# Nanobody design against a thioredoxin-like fold domain-containing protein

The target is a thioredoxin-like fold domain-containing protein from unclassified Paracoccaceae, possibly a single domain of it.

Target sequence: MRKLIQTTVTAVMIATAQASAAYELIMVEQQGCHYCERWKEEIGPIYPKTDVGMFAPIRMVDITNVDSTPEIAAAVVFTPTFIITDGERELTRMEGYMSEDFFWGVLEMILERETEFKATGR

Starting nanobody, numbered sequentially along the chain: QVQLQESGGGLVQAGGSLRLSCAASGGTLSRYFVGWFRQAPGKEREFVAASFSSKKVAYYADSVRGRFTISRDNAKNTVYLEMNSLKPEDTAVYYCAANKRYNLMIFSVSIYDFWGQGTQVTVSS

Co-folded model of the target and the binder:
Amino acid sequence: MRKLIQTTVTAVMIATAQASAAYELIMVEQQGCHYCERWKEEIGPIYPKTDVGMFAPIRMVDITNVDSTPEIAAAVVFTPTFIITDGERELTRMEGYMSEDFFWGVLEMILERETEFKATGR
Amino acid sequence: QVQLQESGGGLVQAGGSLRLSCAASGGTLSRYFVGWFRQAPGKEREFVAASFSSKKVAYYADSVRGRFTISRDNAKNTVYLEMNSLKPEDTAVYYCAANKRYNLMIFSVSIYDFWGQGTQVTVSS
């Protein structure tokens, strides 16, 4: 009986450790960035309302604060730069912004490849 | 290092069609942005089309939208540019290029790390 209880506790501890991962999308931006302003106009109001946005909430980081952001693994040389994290470290990044359809298509593909994200109804 | 080789160029009359191929060796294109660029004599290399792994992620220059289609065959490690309704102003050397990073500034030559040597397309009037 005690061995079964210890095994059950171990399984629960493993499950709770995995549940602590919290994905984010970090947008590295700077003042005067034309494509950053386009993203904020075209995607920004919609992003938190989407399945992607609820799975990986957006967080803005000014390029001057990259060195003080421990999740960011390397220098940022483009703005905007979008960095997908698991809450502790960078998984991958997506640089630039051109169009809504390209942004959504590439971001969803990255999330499906790098995380447990499943696009629904798409 | 991935190496790219274009083929399928040639001489075609206006209104005609060609399909260009970009075959890769030394790497797998499924994780790359692949772009097509062209350069007419005396002009700078200009963006034509780009895609990443999926048909949903494709972009075209305004001058070719509706006439050109980019597609992929991952089993053959090849990207295609199907060119229809060709015009004399489409005459150029066509290059394929690849970038294994996710960079969305797809029309900029500077983001592409690997380039083919080009294939000539000549459209006669």
């Amino acid at each position: 009986m005690r061995k079964l209880i210890q095994t059950t506790v171990t399984a629960v501890m493993i499950a709770t450790a995995q549940a602590s991962a919290a994905y984010e999308l970090i947008m590295v931006e700077q003042q005067g960035c034309h494509y950053c302003e386009r993203w904020k106009e075209e995607i920004g109001p919609i992003y938190p309302k989407t399945d992607v946005g609820m799975f990986a909430p957006i967080r803005m980081v000014d390029i001057t604060n990259v060195d003080s952001t421990p999740e960011i693994a390397a220098a940022v040389v483009f703005t905007p730069t979008f960095i997908i994290t698991d809450g502790e470290r960078e998984l991958t990044r997506m640089e630039g912004y051109m169009s809504e359809d390209f942004f959504w298509g590439v971001l969803e593909m990255i999330l499906e490849r790098e995380t447990e994200f499943k696009a629904t109804g798409r | 290092q991935v190496q790219l080789q274009e083929s399928g160029g040639g001489l075609v009359q206006a209104g005609g069609s060609l399909r260009l191929s970009c075959a890769a060796s030394g790497g797998t294109l499924s994780r790359y942005f692949v772009g097509w660029f062209r350069q007419a004599p005396g002009k700078e290399r200009e963006f034509v089309a780009a895609s990443f792994s999926s048909k949903k992620v494709a972009y075209y220059a305004d001058s070719v939208r509706g006439r050109f289609t980019i597609s992929r065959d991952n089993a053959k490690n090849t990207v295609y540019l199907e060119m229809n309704s060709l015009k004399p102003e489409d005459t150029a050397v066509y290059y394929c290029a690849a970038n294994k990073r996710y960079n969305l500034m797809i029309f900029s030559v500077s983001i592409y790390d690997f380039w083919g040597q080009g294939t000539q397309v000549t459209v006669s009037s």

All structures and changes in binding come from a computational model, and none is measured.

## Round 1: I106V

I106V in CDR3 is predicted to improve binding and gives the new parent. Isoleucine packs against target F102, while the smaller valine touches both F102 and M98. Binder Y59 also gains target S99, although binder S53 loses its hydrogen bond to target R113 and binder L104 leaves target Y97. Trimming a methyl group may let the loop settle more closely.

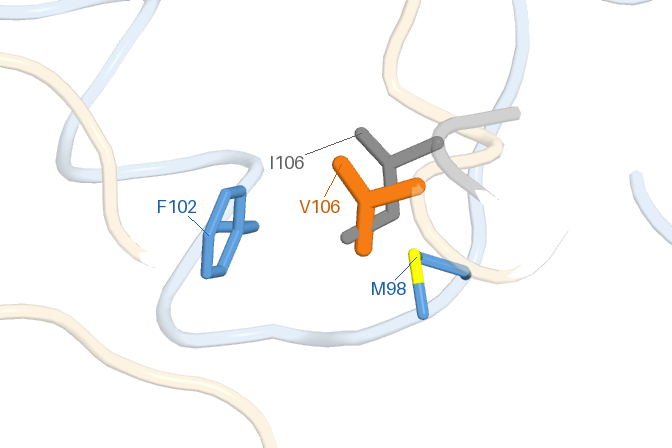
I106V beside target M98 and F102, with the old side chain gray, the new one orange and target residues blue. These views use one predicted model apiece and draw its polar contacts as dashes; only those that persist from model to model count as bonds in the text.

## Round 2: K55Y+V57M

The calculation rates K55Y+V57M, both in CDR2, about level with the parent, which stays. Tyrosine gives up the lysine's packing on target M109 and its salt bridge to E112. Methionine keeps target F102 and adds G105, so gains and losses may cancel.

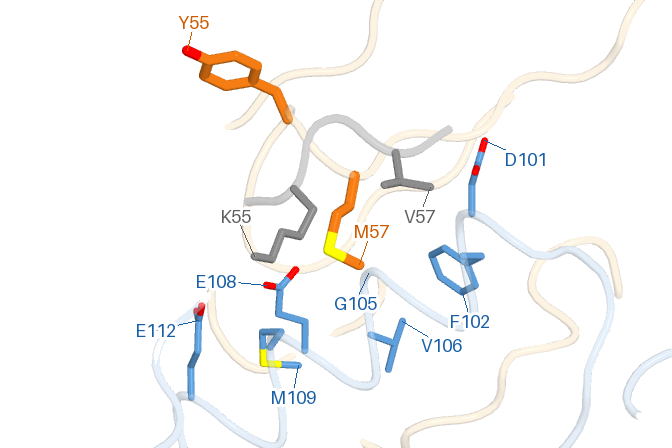
K55Y+V57M with target F102, G105, M109 and E112.

## Round 3: Y59N+V106P

Y59N+V106P is far inferior by the score and is dropped. The CDR2 tyrosine lies against target M98, S99 and F102, whereas asparagine only grazes S99. Proline in CDR3 retains target F102 but loses M98. Reduced hydrophobic cover is a likely cost, though proline may also strain the loop.

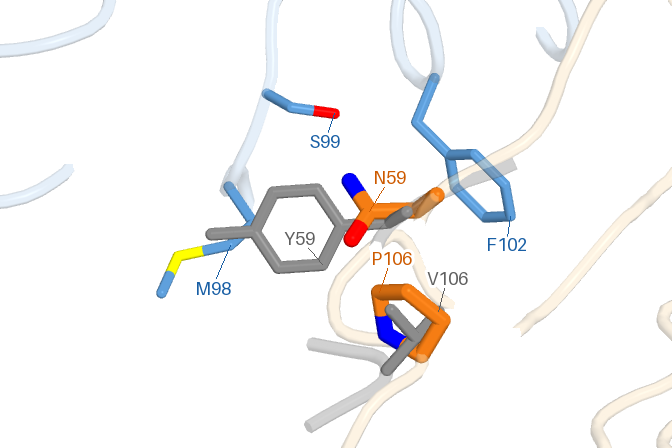
Y59N+V106P with target M98, S99 and F102.

## Round 4: F33L+L104F

F33L+L104F is disfavored by the calculation, so the parent stands. In CDR1, leucine loses the phenylalanine's contacts with target F102 and V106. In CDR3, the new ring keeps the backbone hydrogen bond to target E95 and extends to Y97 and F102, but neighboring binder M105 loses target Y35 and G96. New hydrogen bonds from binder S30 and S53 to target R113 do not rescue the pair.

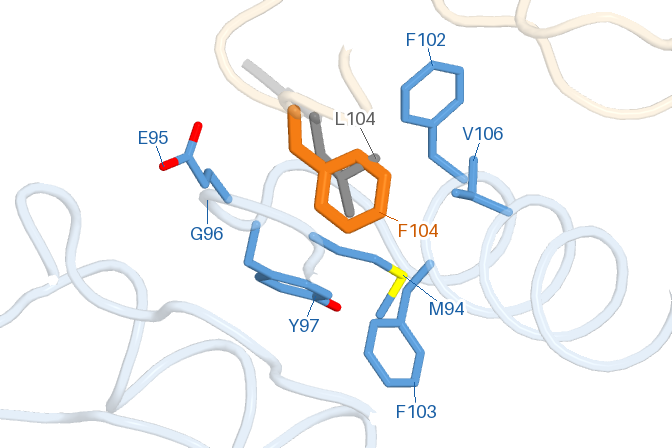
L104F among target M94, E95, G96, Y97, F102, F103 and V106.

## Round 5: F33L+Y102V

F33L+Y102V is superior by the score, and both changes are carried forward. Binder L33 again has no steady contact. Valine in CDR3 keeps the tyrosine's packing on target M94 and I110 and its backbone hydrogen bond to E95, while giving up target V106, M109 and a hydrogen bond to R113. Binder R31 and R101 gain salt bridges to target E114 and E95, respectively.

Valine favors extended backbones, which may suit pairing with the target strand at E95. Since rounds 4 and 5 share F33L, their difference points to the CDR3 changes, though neither is tested alone.

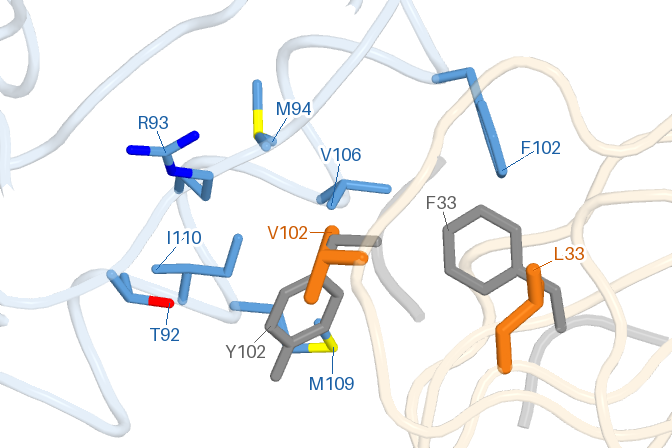
F33L+Y102V with target M94, F102, V106, M109 and I110.

## Round 6: N103S

N103S in CDR3 is predicted to impair binding severely and is not kept. Asparagine packs on target F78 and E95 and hydrogen-bonds to E95. Serine makes a hydrogen bond to the E95 backbone but loses the packing, and binder M105 slips off target Y35. Serine appears too short for this site.

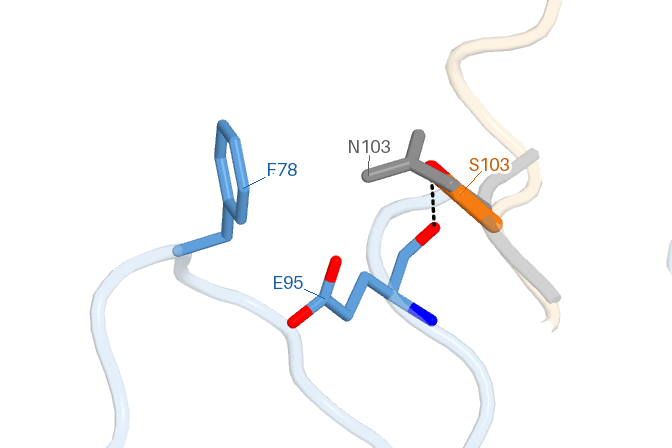
N103S with target F78 and E95.

## Round 7: A58I+N103Y

The calculation strongly disfavors A58I+N103Y, leaving the parent in place. Isoleucine in CDR2 merely brushes target F102, where alanine has no steady contact. Tyrosine still packs on target E95 but loses that hydrogen bond and the F78 contact. The salt bridge from binder R31 to target E114 also goes. Together with round 6, this suggests that asparagine's size and polarity both matter, although A58I may contribute.

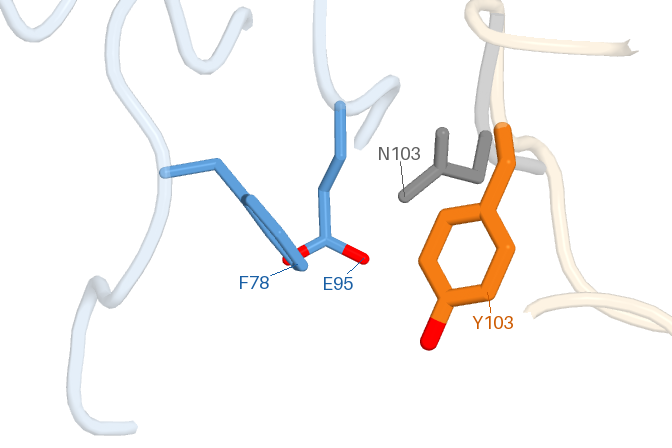
N103Y with target F78 and E95.

## Round 8: F52V+V57I

F52V+V57I, in CDR2, scores as far inferior and is discarded. Binder F52 spans target F102, V106 and M109, but valine falls short of M109. Isoleucine at 57 keeps target F102 and trades G105 and V106 for D101. Binder L33 gains target F102, while binder R31 loses its salt bridge. Thinner cover of the target helix is a plausible cause.

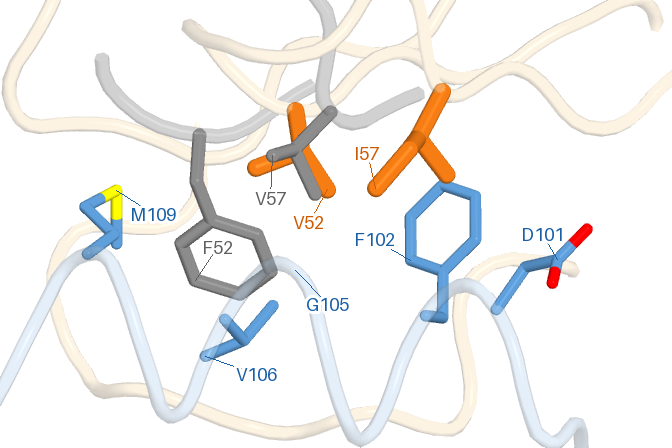
F52V+V57I with target D101, F102, G105, V106 and M109.

## Round 9: V57W+F107K

V57W+F107K is predicted to impair binding, and neither change is kept. Tryptophan touches target G105 and M109 but abandons the valine's contacts with F102 and V106. In CDR3, lysine still packs on target M98, though it puts a charge near a nonpolar side chain. Either change could be responsible.

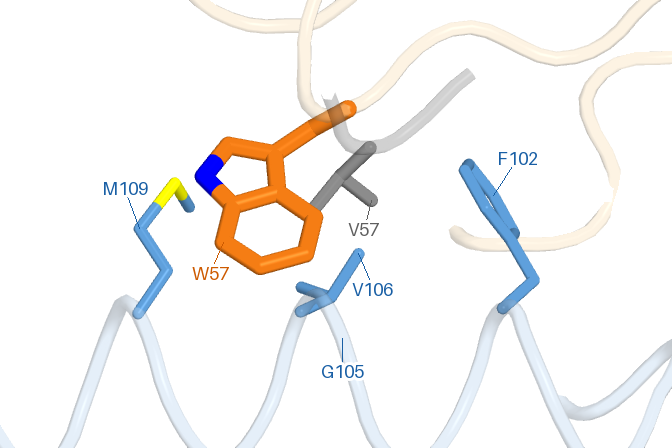
V57W with target F102, G105, V106 and M109.

## Round 10: V102I

V102I makes essentially no difference to the score, so the parent keeps valine. Both residues pack on target M94 and I110 and make the backbone hydrogen bond to E95. The extra methyl group seems tolerated without finding a new partner.

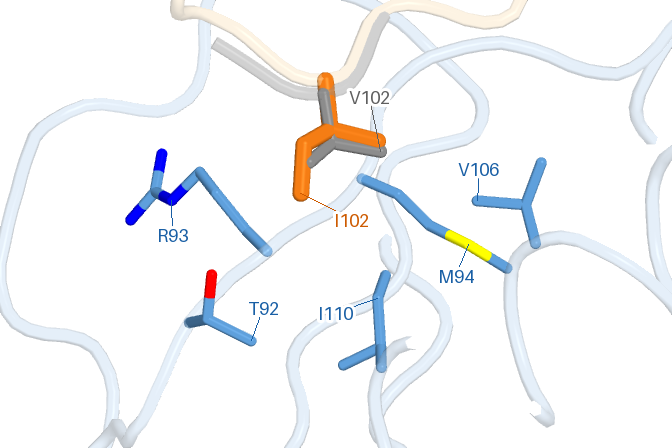
V102I with target M94 and I110.

## Round 11: L104Y

L104Y is heavily disfavored by the calculation and is set aside. Leucine nestles among target G96, Y97, F102, F103 and V106, with its backbone bonded to E95. With tyrosine, the model cannot place the binder reliably, so the new contacts are unknown. A large ring bearing a hydroxyl probably fits poorly in this mostly nonpolar site.

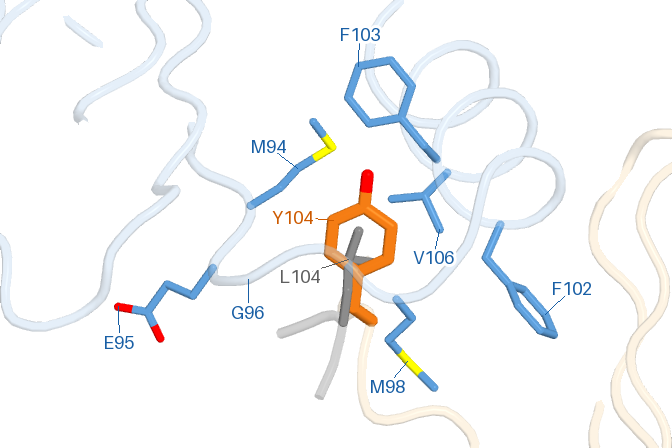
L104Y with target M94, E95, G96, M98, F102, F103 and V106.

## Round 12: S54T+N99T

S54T+N99T, in CDR2 and CDR3 respectively, is favored by the calculation and becomes the parent. Neither position holds a steady contact before or after, so the contacts do not explain the gain. An effect on loop shape is possible.

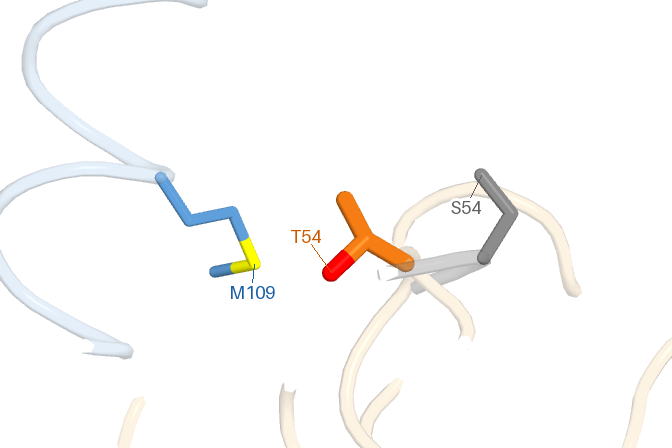
S54T with target M109.

## Round 13: M105L

M105L in CDR3 is inferior by the score, and methionine stays. It packs on target Y35, G96 and M98, whereas leucine touches only F78. Both are hydrophobic, so methionine's longer, unbranched shape is probably what suits the site.

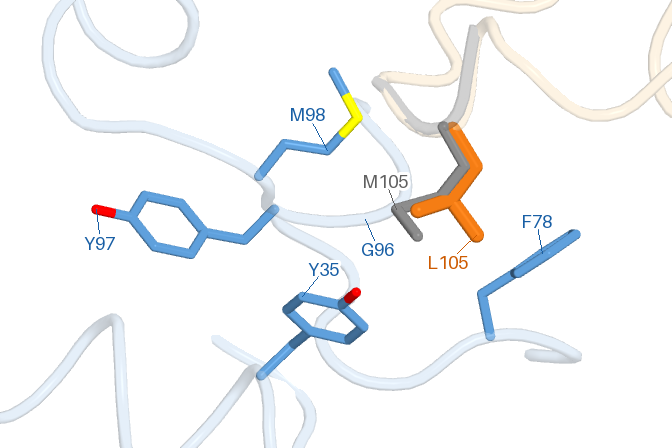
M105L with target Y35, F78, G96, Y97 and M98.

## Round 14: A58T+F107D

A58T+F107D is predicted to impair binding and is not adopted. Threonine, like alanine, only skims target F102. Aspartate still meets target M98, but with a charged group in place of a ring. Nearby, binder M105 shifts from target M98 to Y97, binder V106 gains target M98, and binder V57 loses target V106.

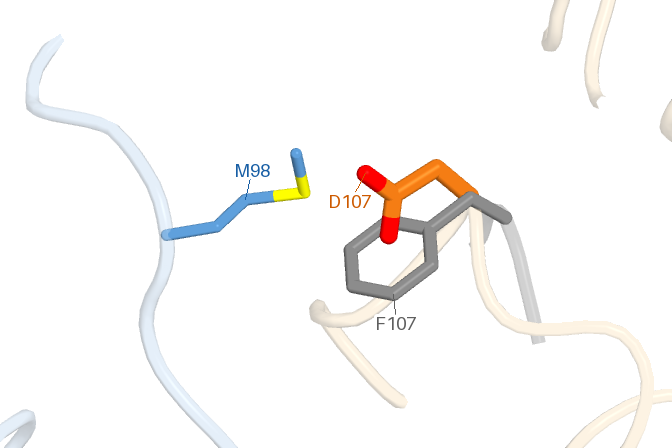
F107D beside target M98.

## Round 15: S53K+K100S

S53K+K100S is far inferior by the score, and the parent is unchanged. Serine in CDR2 lightly touches target M109 and R113, while lysine packs on M109. Position 100 in CDR3 has no steady contact either way. Binder R31 loses its salt bridge to target E114, and binder V57 loses target V106. A positive charge near target R113 may be unwelcome, but K100S could also matter.

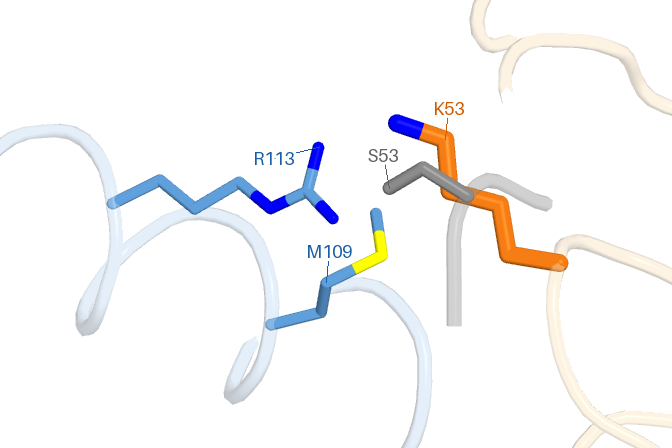
S53K with target M109 and R113.

## Round 16: F107D

The calculation disfavors F107D on its own, so phenylalanine stays. The ring packs on target M98, which aspartate hardly reaches here. A short, charged side chain appears to cover methionine poorly, and this change could by itself account for round 14.

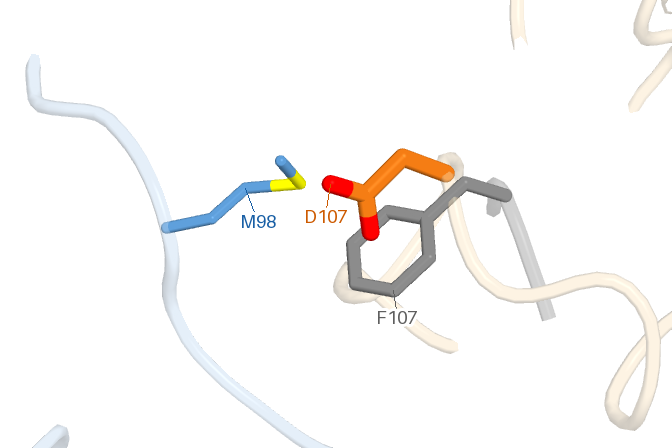
F107D with target M98.

## Round 17: F52M+S53K

F52M+S53K is predicted to impair binding greatly and is not retained. Methionine keeps target F102 and V106 but loses the ring's contact with M109, which lysine now packs against. As in round 15, the binder's R31 salt bridge and V57 contact with target V106 disappear, and binder M105 also loses target M98. The repeated pattern casts suspicion on S53K without isolating it.

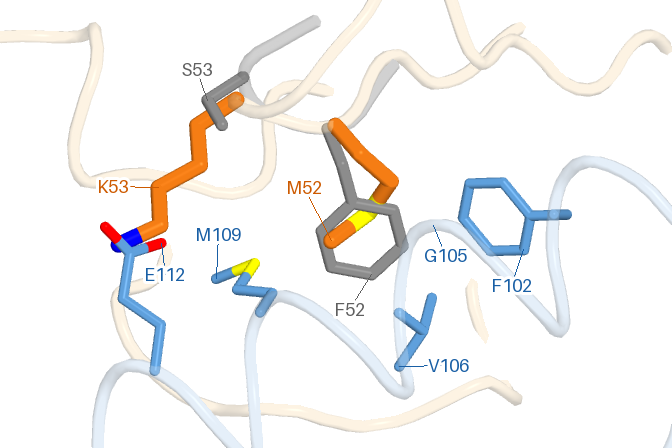
F52M+S53K with target F102, G105, V106, M109 and E112, the old binder laid onto the new pose.

## The best design

The best design comes from round 12 and carries F33L+S54T+N99T+Y102V+I106V. It is far superior to the start by the score, and its predicted interface is moderately confident.

Final sequence: QVQLQESGGGLVQAGGSLRLSCAASGGTLSRYLVGWFRQAPGKEREFVAASFSTKKVAYYADSVRGRFTISRDNAKNTVYLEMNSLKPEDTAVYYCAATKRVNLMVFSVSIYDFWGQGTQVTVSS

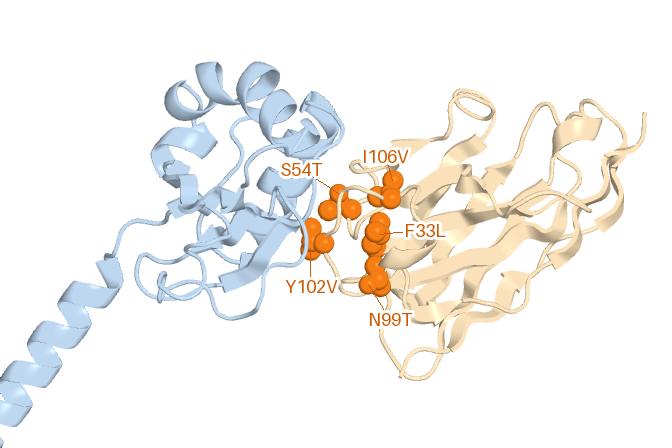
The final complex, with the target pale blue, the binder pale orange and side chains that differ from the start as orange spheres.

## What this target wants

The predictions favor a CDR3 that pairs with the target strand at E95, through the backbones of binder positions 102 and 104, and covers the adjoining hydrophobic surface. They favor valine or isoleucine at binder 102 against target M94 and I110, asparagine at 103 for its hydrogen bond to target E95, and leucine at 104 between strand and helix. Methionine suits binder 105 beside target Y35, valine suits 106 against target F102, and phenylalanine suits 107 on target M98.

In CDR2, the favored design keeps F52, V57 and Y59 over the target surface from M98 to M109, though the evidence here comes from paired changes. Binder R31 and R101 add salt bridges to target E114 and E95. Threonines at binder 54 and 99 are favored together, for reasons that remain unclear.

The clearest changes to avoid in the binder are N103S, L104Y, M105L and F107D, each disfavored alone. Paired changes also caution against lysine at 53, smaller residues at 52 or 59, and aromatic rings at 103 or 104.